Interviewer: An arginine juts from a helix at this site on our target, a NifU family protein from Hyphomicrobiaceae.

The target sequence is: ATIKELLETRVHPAVAQDGGDITFAGFRDGIVYLHMRGACSGCPSSTATLRHGIENLLRHFCPEVEEVQAV

The starting binder, a nanobody, is: QVQLQESGGGLVQAGGSLRLSCAASGSISSVVEYDWDRQAPGKQRELVATISSTGSTIYADSVKGRFTISRDNAKNTVYLQMNSLKPEDTAVYYCNARRLSLYYPYQDYWGQGTQVTVSS

Predicted structure:
């Protein structure tokens, strides 16, 4: 599965249930860049928790992914 | 604590069918997503099928049209119906439950696996 497909089908719905929104901003050198909005952006600990969760999820399906960063 | 247990594996001739089950015990939320992955000897683990908390499914190209993932939230169980089995489907099949949340750390639960062997 592609990174965008996973974000749309697995990440976006889960995040939306919690009141957040994320969009794909790019992939370069093993790093997935995301825009995080709504509830995602309101609290640094929630942002870090989500970023690590997305990183773990993506690495599970896409070995080329090393890291997720918010931009 | 969440525990996952796969069942339903076994030996089957090519063209046959099997139904795998994965029962989750403990306090598992209905918002988890479930996967079936498989790993054949000497190969990398690969995604077979996934079903979201809302019922959306994704299948590996190699199994589309032959395998169906489903879930029963009342029983905390996920199923994989495998039809038209091929020797290439021989592998250990693992179920996985995961939860992505803004408010809780990422959770990821795995079963021990069930062997599926398809003879020609």
């Amino acid at each position: 599965a592609t990174i965008k497909e996973l974000l749309e089908t697995r990440v976006h719905p889960a995040v939306a249930q919690d009141g957040g929104d994320i969009t794909f901003a790019g992939f370069r050198d093993g790093i997935v860049y995301l825009h995080m909005r709504g509830a995602c952006s309101g609290c640094p600990s929630s942002t870090a928790t989500l970023r690590h969760g997305i990183e773990n999820l993506l690495r599970h399906f896409c070995p080329e992914v090393e890291e997720v960063q918010a931009v | 604590q969440v525990q996952l247990q796969e069942s339903g594996g076994g030996l089957v001739q090519a063209g046959g069918s099997l139904r795998l089950s994965c029962a989750a015990s403990g306090s598992i939320s209905s918002v988890v997503e479930y996967d079936w992955d498989r790993q054949a000897p000497g190969k990398q683990r690969e995604l077979v099928a996934t079903i979201s908390s809302t019922g959306s499914t994704i299948y590996a190209d190699s199994v589309k049209g032959r395998f169906t993932i489903s879930r029963d939230n009342a029983k905390n169980t996920v199923y994989l119906q495998m039809n038209s089995l091929k020797p290439e489907d021989t592998a250990v099949y693992y179920c996985n439950a995961r939860r992505l949340s803004l408010y809780y750390p990422y959770q990821d639960y795995w079963g021990q696996g069930t062997q599926v062997t398809v003879s020609s």

How do they meet?

Designer: With each chain numbered sequentially, that arginine is R10, and it forms a salt bridge with binder E33. The binder's CDR3 loop covers a hydrophobic patch and reaches target D18 and H60. All structures and binding changes here are computed, not measured.

Interviewer: Does the nanobody bind better with T54→L, R98→K and S101→G?

Designer: No, it is predicted to bind worse. In the starting design, CDR3's R98 hydrogen-bonds to target H60 and lies against L57, while binder T54 and S101 make little contact. The mutant has no reliable pose, leaving the cause unclear.

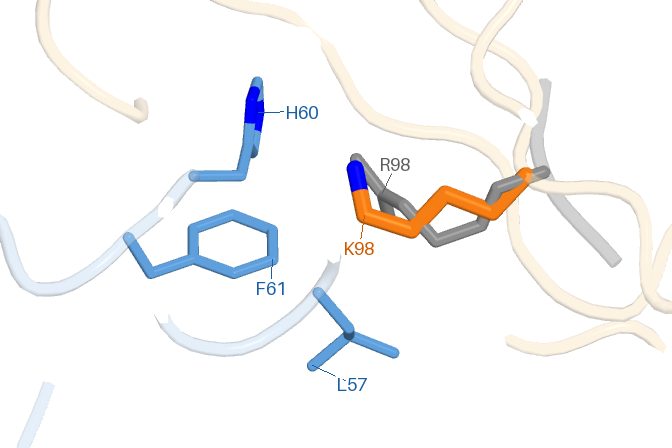
R98→K beside target L57, H60 and F61, with the old side chain gray, the new orange and target residues blue. Throughout, dashed lines are the polar contacts of just the one model drawn; the description keeps to bonds found in a majority of the models.

Interviewer: How does D35→E with S52→R fare against the start?

Designer: Far worse in the prediction, with no dependable pose. CDR1's D35 only grazes target H60, whereas CDR2's S52 sits against target R10. A second arginine there could bring crowding and charge repulsion.

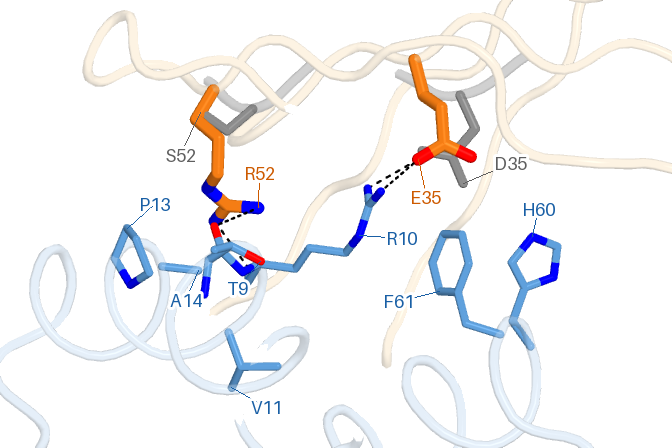
S52→R and D35→E, with target residues including R10 and H60.

Interviewer: Up, down or flat: what do I51→T, L100→K and L102→R do to binding?

Designer: Predicted binding goes sharply down. CDR2's I51 hardly meets the target, but CDR3's L100 contacts target V11, L50 and G53, and binder L102 touches target V15, D18, A39, C40 and L50. No convincing pose remains, plausibly because burying charges on this largely nonpolar surface is costly.

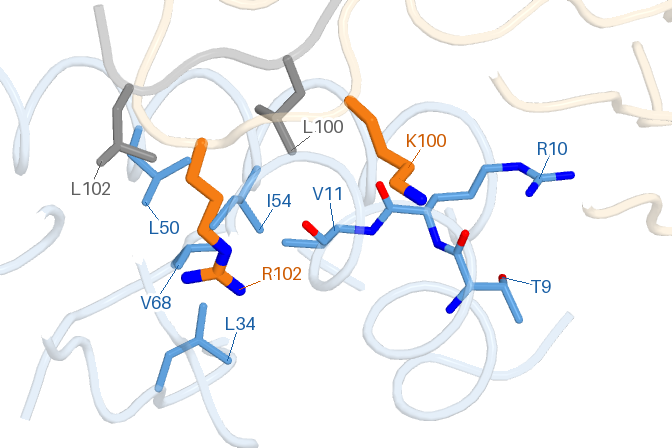
L100→K and L102→R, with target residues including V11, L50 and I54.

Interviewer: What is the impact of S30→G, E33→D, R98→K and L102→I?

Designer: Positive, the prediction says, so this becomes the incumbent, the design we build on. In CDR1, position 30 stays out of contact and the shorter D33 keeps the salt bridge to target R10. Binder K98 retains the hydrogen bond to target H60, trading L57 for F61. Binder I102 keeps its backbone bond to target D18 but leaves L50. No single replacement can take the credit.

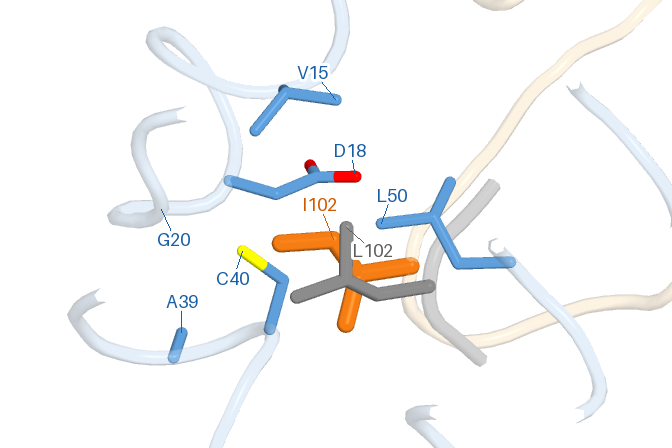
L102→I, with target residues including V15, D18, A39 and C40.

Interviewer: Is binding better with K98→R and Y104→L?

Designer: No, it is modelled as about the same, so the incumbent stays. Binder R98 adds contact with target L57, and CDR3's position 104 skims target T49 either way. Both long, basic side chains seem acceptable at 98.

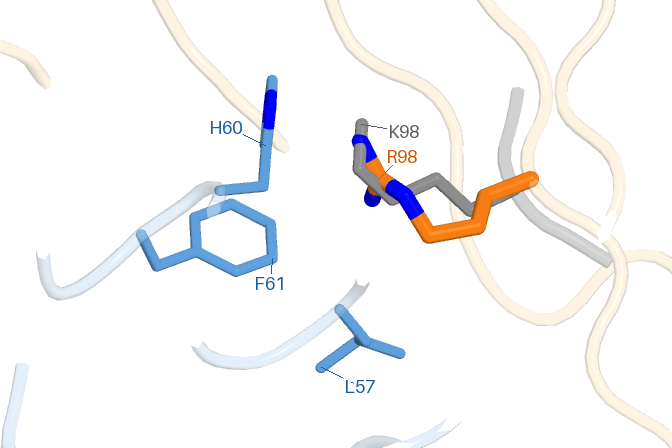
K98→R beside target L57, H60 and F61.

Interviewer: How do S52→L, K98→R and L100→R compare with the incumbent?

Designer: They are predicted to fare far worse, without a settled pose. Since the binder tolerates R98, suspicion falls on enlarging S52, which nestles against target T9 and R10, or putting a charge in binder L100's hydrophobic seat.

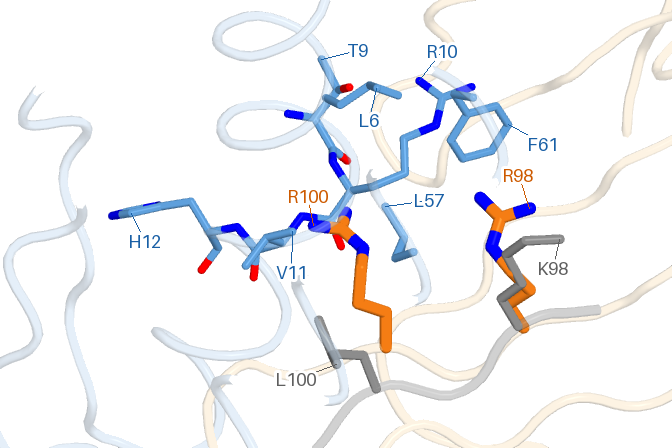
L100→R and K98→R, with target residues including R10, V11 and L57.

Interviewer: Up, down or flat for S101→V with Y103→K?

Designer: Steeply down, as computed. In the incumbent, both CDR3 residues hydrogen-bond to target D18, the tyrosine to its backbone. Valine lacks serine's hydroxyl, but with no trustworthy mutant pose, neither replacement can be singled out.

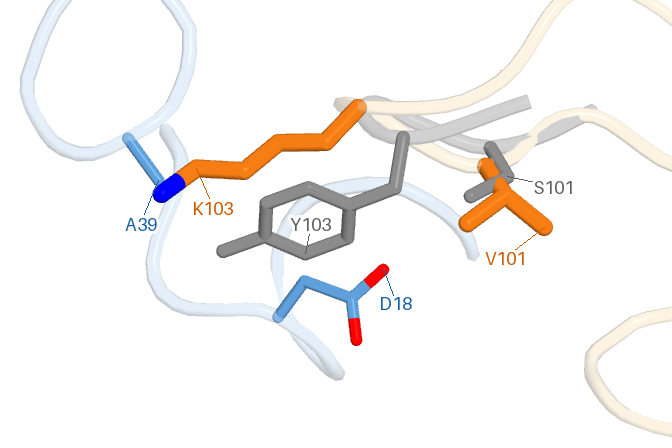
Y103→K and S101→V, with target D18 and A39.

Interviewer: How would you describe the effect of V32→Y, S52→Y and Y106→F?

Designer: Negative, by prediction, and the pose is uncertain. Binder V32 and S52 both touch target R10, so two new rings might crowd it. CDR3's Y106, lying on target G53, N56 and L57, also loses its hydroxyl.

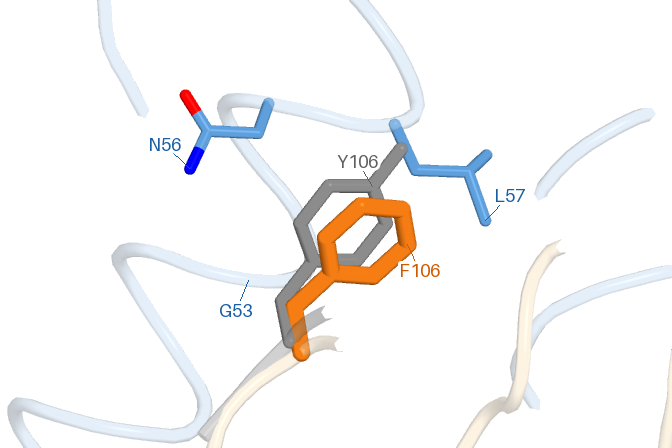
Y106→F beside target G53, N56 and L57.

Interviewer: Do D33→E and I102→L improve binding?

Designer: No, expected binding is worse. The salt bridge to target R10 and backbone bond to target D18 survive, while binder residue 102 trades target V15 for L50. This reversal suggests that D33, I102 or both help the binder, though the contacts don't show why.

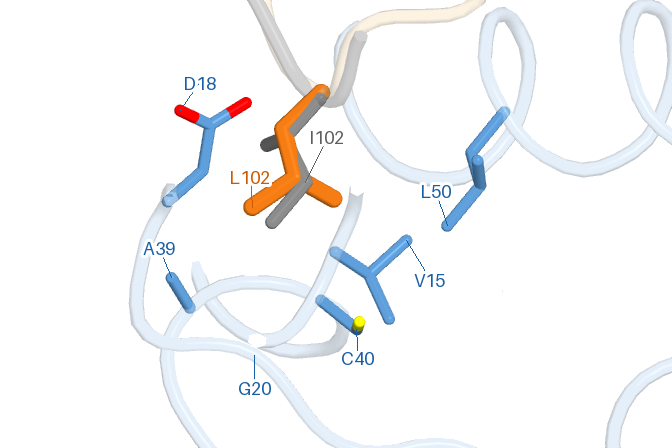
I102→L, with target residues including V15, D18 and L50.

Interviewer: How does a mutant with D33→W, S52→V, L100→V and Y103→K fare?

Designer: Far worse in the modelling, which cannot place it reliably. Tryptophan cannot replace the salt bridge to target R10, and valine has less reach than leucine toward target V11 and L50. Either could matter, as could the other replacements.

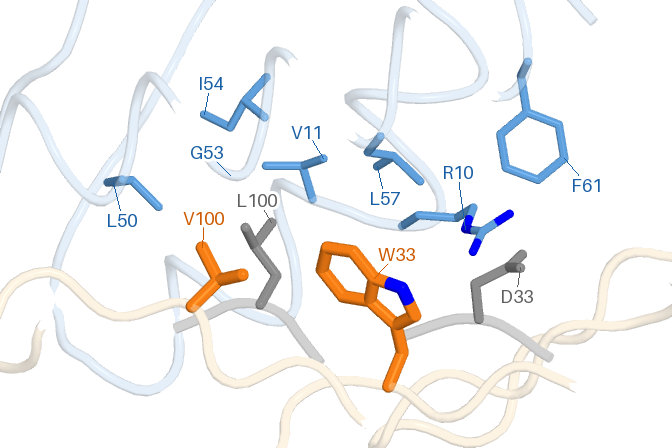
L100→V and D33→W, with target residues including R10, V11 and L50.

Interviewer: Up, down or flat for L100→W with Y106→T?

Designer: A long way down, the prediction says. In the incumbent, binder L100 and Y106 meet over target G53, whose lack of a side chain lets them approach closely. Tryptophan may overfill the leucine's space, and threonine covers less of the helix than tyrosine. The mutant's pose is too uncertain to tell which matters.

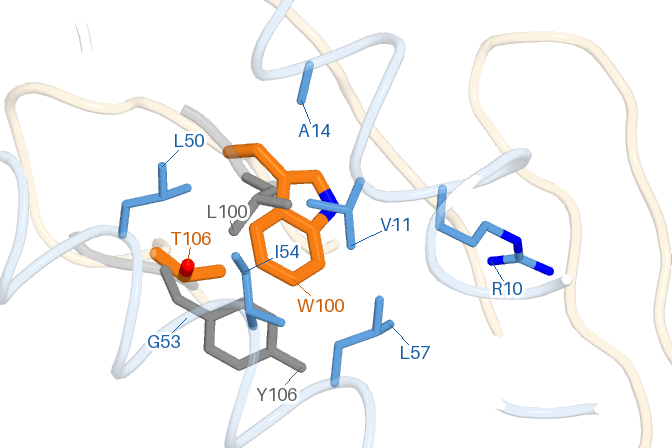
L100→W and Y106→T, with target residues including V11, L50, G53 and L57.

Interviewer: What is the impact of D35→E alone?

Designer: Most likely positive, going by the prediction, and it is carried forward. Both acids hydrogen-bond to target H60, but glutamate's extra length may allow better geometry. Binder K98 loses its own bond to that histidine, while binder T54 and I58 gain contact with target P13 and F61, respectively. This also points to S52→R as the trouble in the earlier pairing.

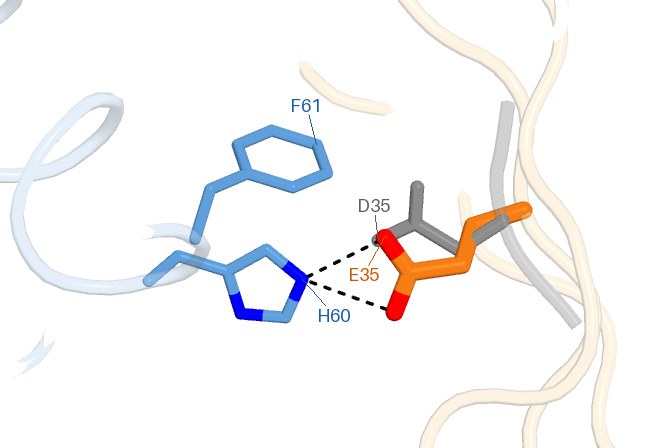
D35→E beside target H60 and F61.

Interviewer: Does the nanobody bind better with S52→N, T54→W and Y103→N?

Designer: No, predicted binding is far worse. Binder N52 still touches target R10 and gains a hydrogen bond to the backbone of target T9. CDR2's W54 rests on target P13, as the threonine did. Binder N103 gives up the tyrosine's hold on target D18 and merely brushes S46. That is the most visible loss, but the extra bulk in CDR2 could equally be responsible.

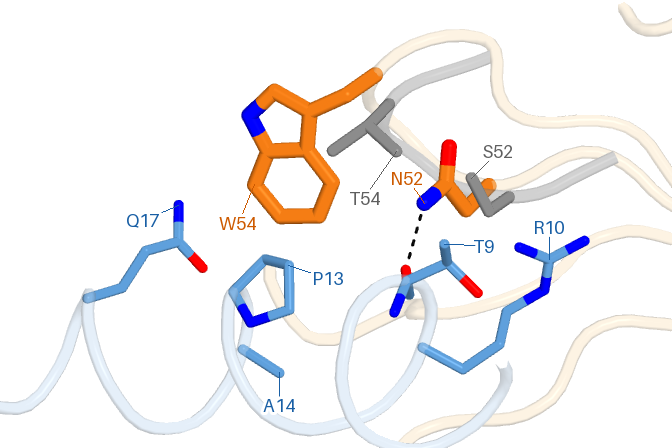
S52→N and T54→W, with target residues including T9, R10 and P13.

Interviewer: How does Y106→Q fare against the incumbent?

Designer: Far worse, as modelled. The tyrosine lies across target G53, N56 and L57, whereas glutamine only grazes the first two. Elsewhere, binder V31 gains contact with target A14 and Q17, while binder V32 and S56 lose interactions with target R10. Without the ring, this binder seems to settle differently on the target.

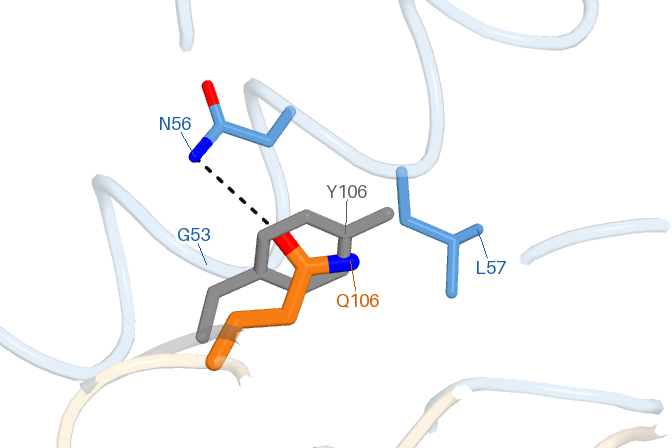
Y106→Q beside target G53, N56 and L57.

Interviewer: Up, down or flat for I51→V?

Designer: Flat, by prediction, so the incumbent keeps its isoleucine. Either residue at this CDR2 position scarcely reaches target R10, which is probably why removing one carbon matters so little.

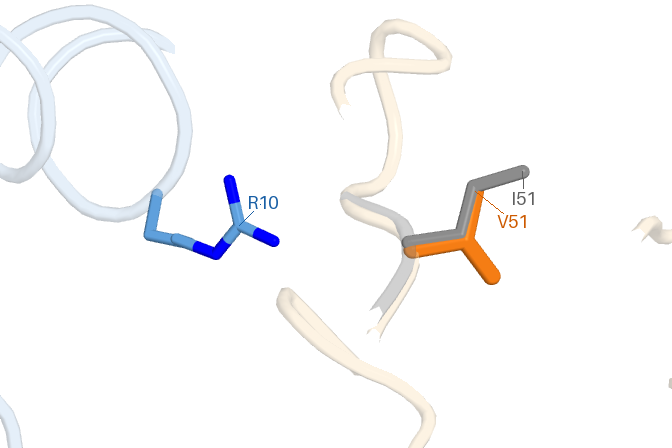
I51→V near target R10.

Interviewer: How would you describe the impact of Y103→R with P105→G?

Designer: The computed effect is positive, and this is the new incumbent. Binder R103 loses the tyrosine's contact with target D18, hydrogen bond included, and just skims T49. Binder G105 brushes target T49, as the proline did, and now G53 too. These contacts don't explain the gain. Glycine may let CDR3 relax, or arginine may feel the target's acidic D18 from a distance. Either way, the tyrosine's bond appears dispensable here, so its loss need not explain the earlier failures.

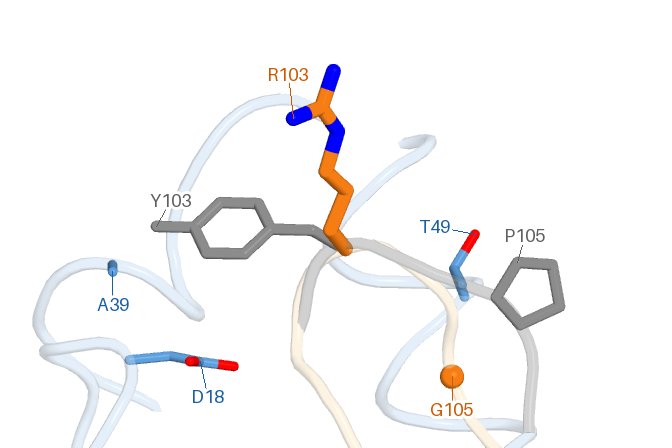
Y103→R and P105→G, with target D18, A39 and T49.

Interviewer: Is binding better with I28→T, V31→I and Y106→Q?

Designer: Yes, it is predicted to be better, and all three are kept. Neither CDR1 position has lasting contact with the target, before or after. Binder Q106 loses target N56 but this time sits against G53 and L57, while binder L100 extends its contacts to target A14 and L57. The same glutamine was very damaging before, so its surroundings appear to matter. Perhaps CDR3 accommodates it once R103 and G105 are present, or the CDR1 replacements help indirectly.

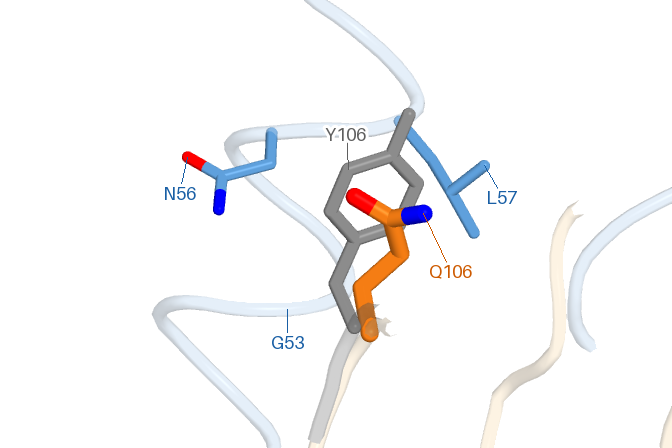
Y106→Q beside target G53, N56 and L57.

Interviewer: How does a mutant with I58→L, K98→R and L100→T fare?

Designer: Far worse in the prediction, with no credible pose. In the incumbent, CDR2's I58 touches target F61, binder K98 lies on target L57 and H60, and binder L100 sits among target V11, A14, L50, G53 and L57. The first two replacements are conservative, making the short, polar threonine the likeliest culprit, though it isn't isolated.

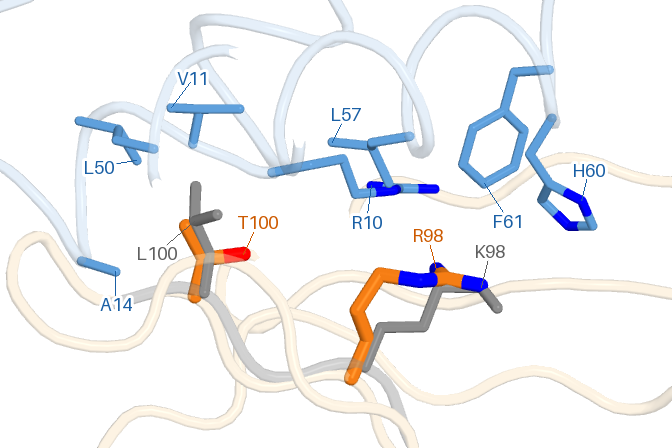
L100→T and K98→R, with target residues including V11, L50, L57 and H60.

Interviewer: Which design is best overall?

Designer: The incumbent, which is predicted to bind far better than the start and has a confidently modelled interface. It carries I28→T, S30→G, V31→I, E33→D, D35→E, R98→K, L102→I, Y103→R, P105→G and Y106→Q.

Its sequence is: QVQLQESGGGLVQAGGSLRLSCAASGSTSGIVDYEWDRQAPGKQRELVATISSTGSTIYADSVKGRFTISRDNAKNTVYLQMNSLKPEDTAVYYCNAKRLSIRYGQQDYWGQGTQVTVSS

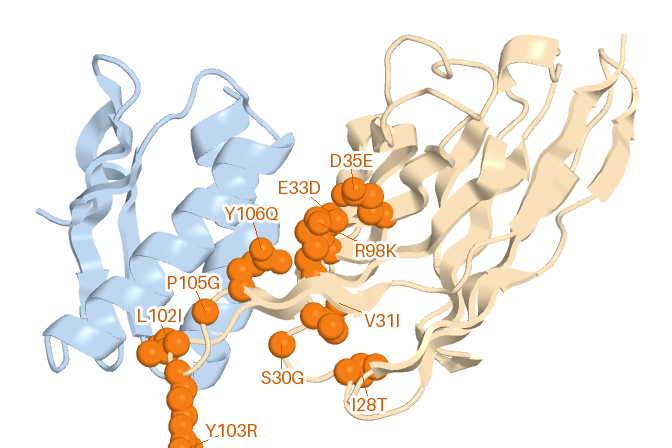
The final complex, with the target pale blue, the binder pale orange and side chains that differ from the start as orange spheres.

Interviewer: What does this target want from a binder?

Designer: The predictions favor a hydrophobic centre flanked by acids. Binder L100 fills the patch around target V11, L50 and L57, while binder I102 covers target A39 and C40 and bonds through its backbone to D18. Aspartate at binder position 33 pairs with target R10, which binder V32, T50, S52 and S56 surround. Glutamate at position 35 suits target H60, with lysine or arginine alongside at 98. Position 106 should lie against target G53 and L57, which glutamine manages only in some sequences.

The predictions argue against enlarging binder S52 or giving position 100 a charged, polar, smaller or much bulkier side chain. Every mutant that changes either position fares worse, although each carries other replacements too.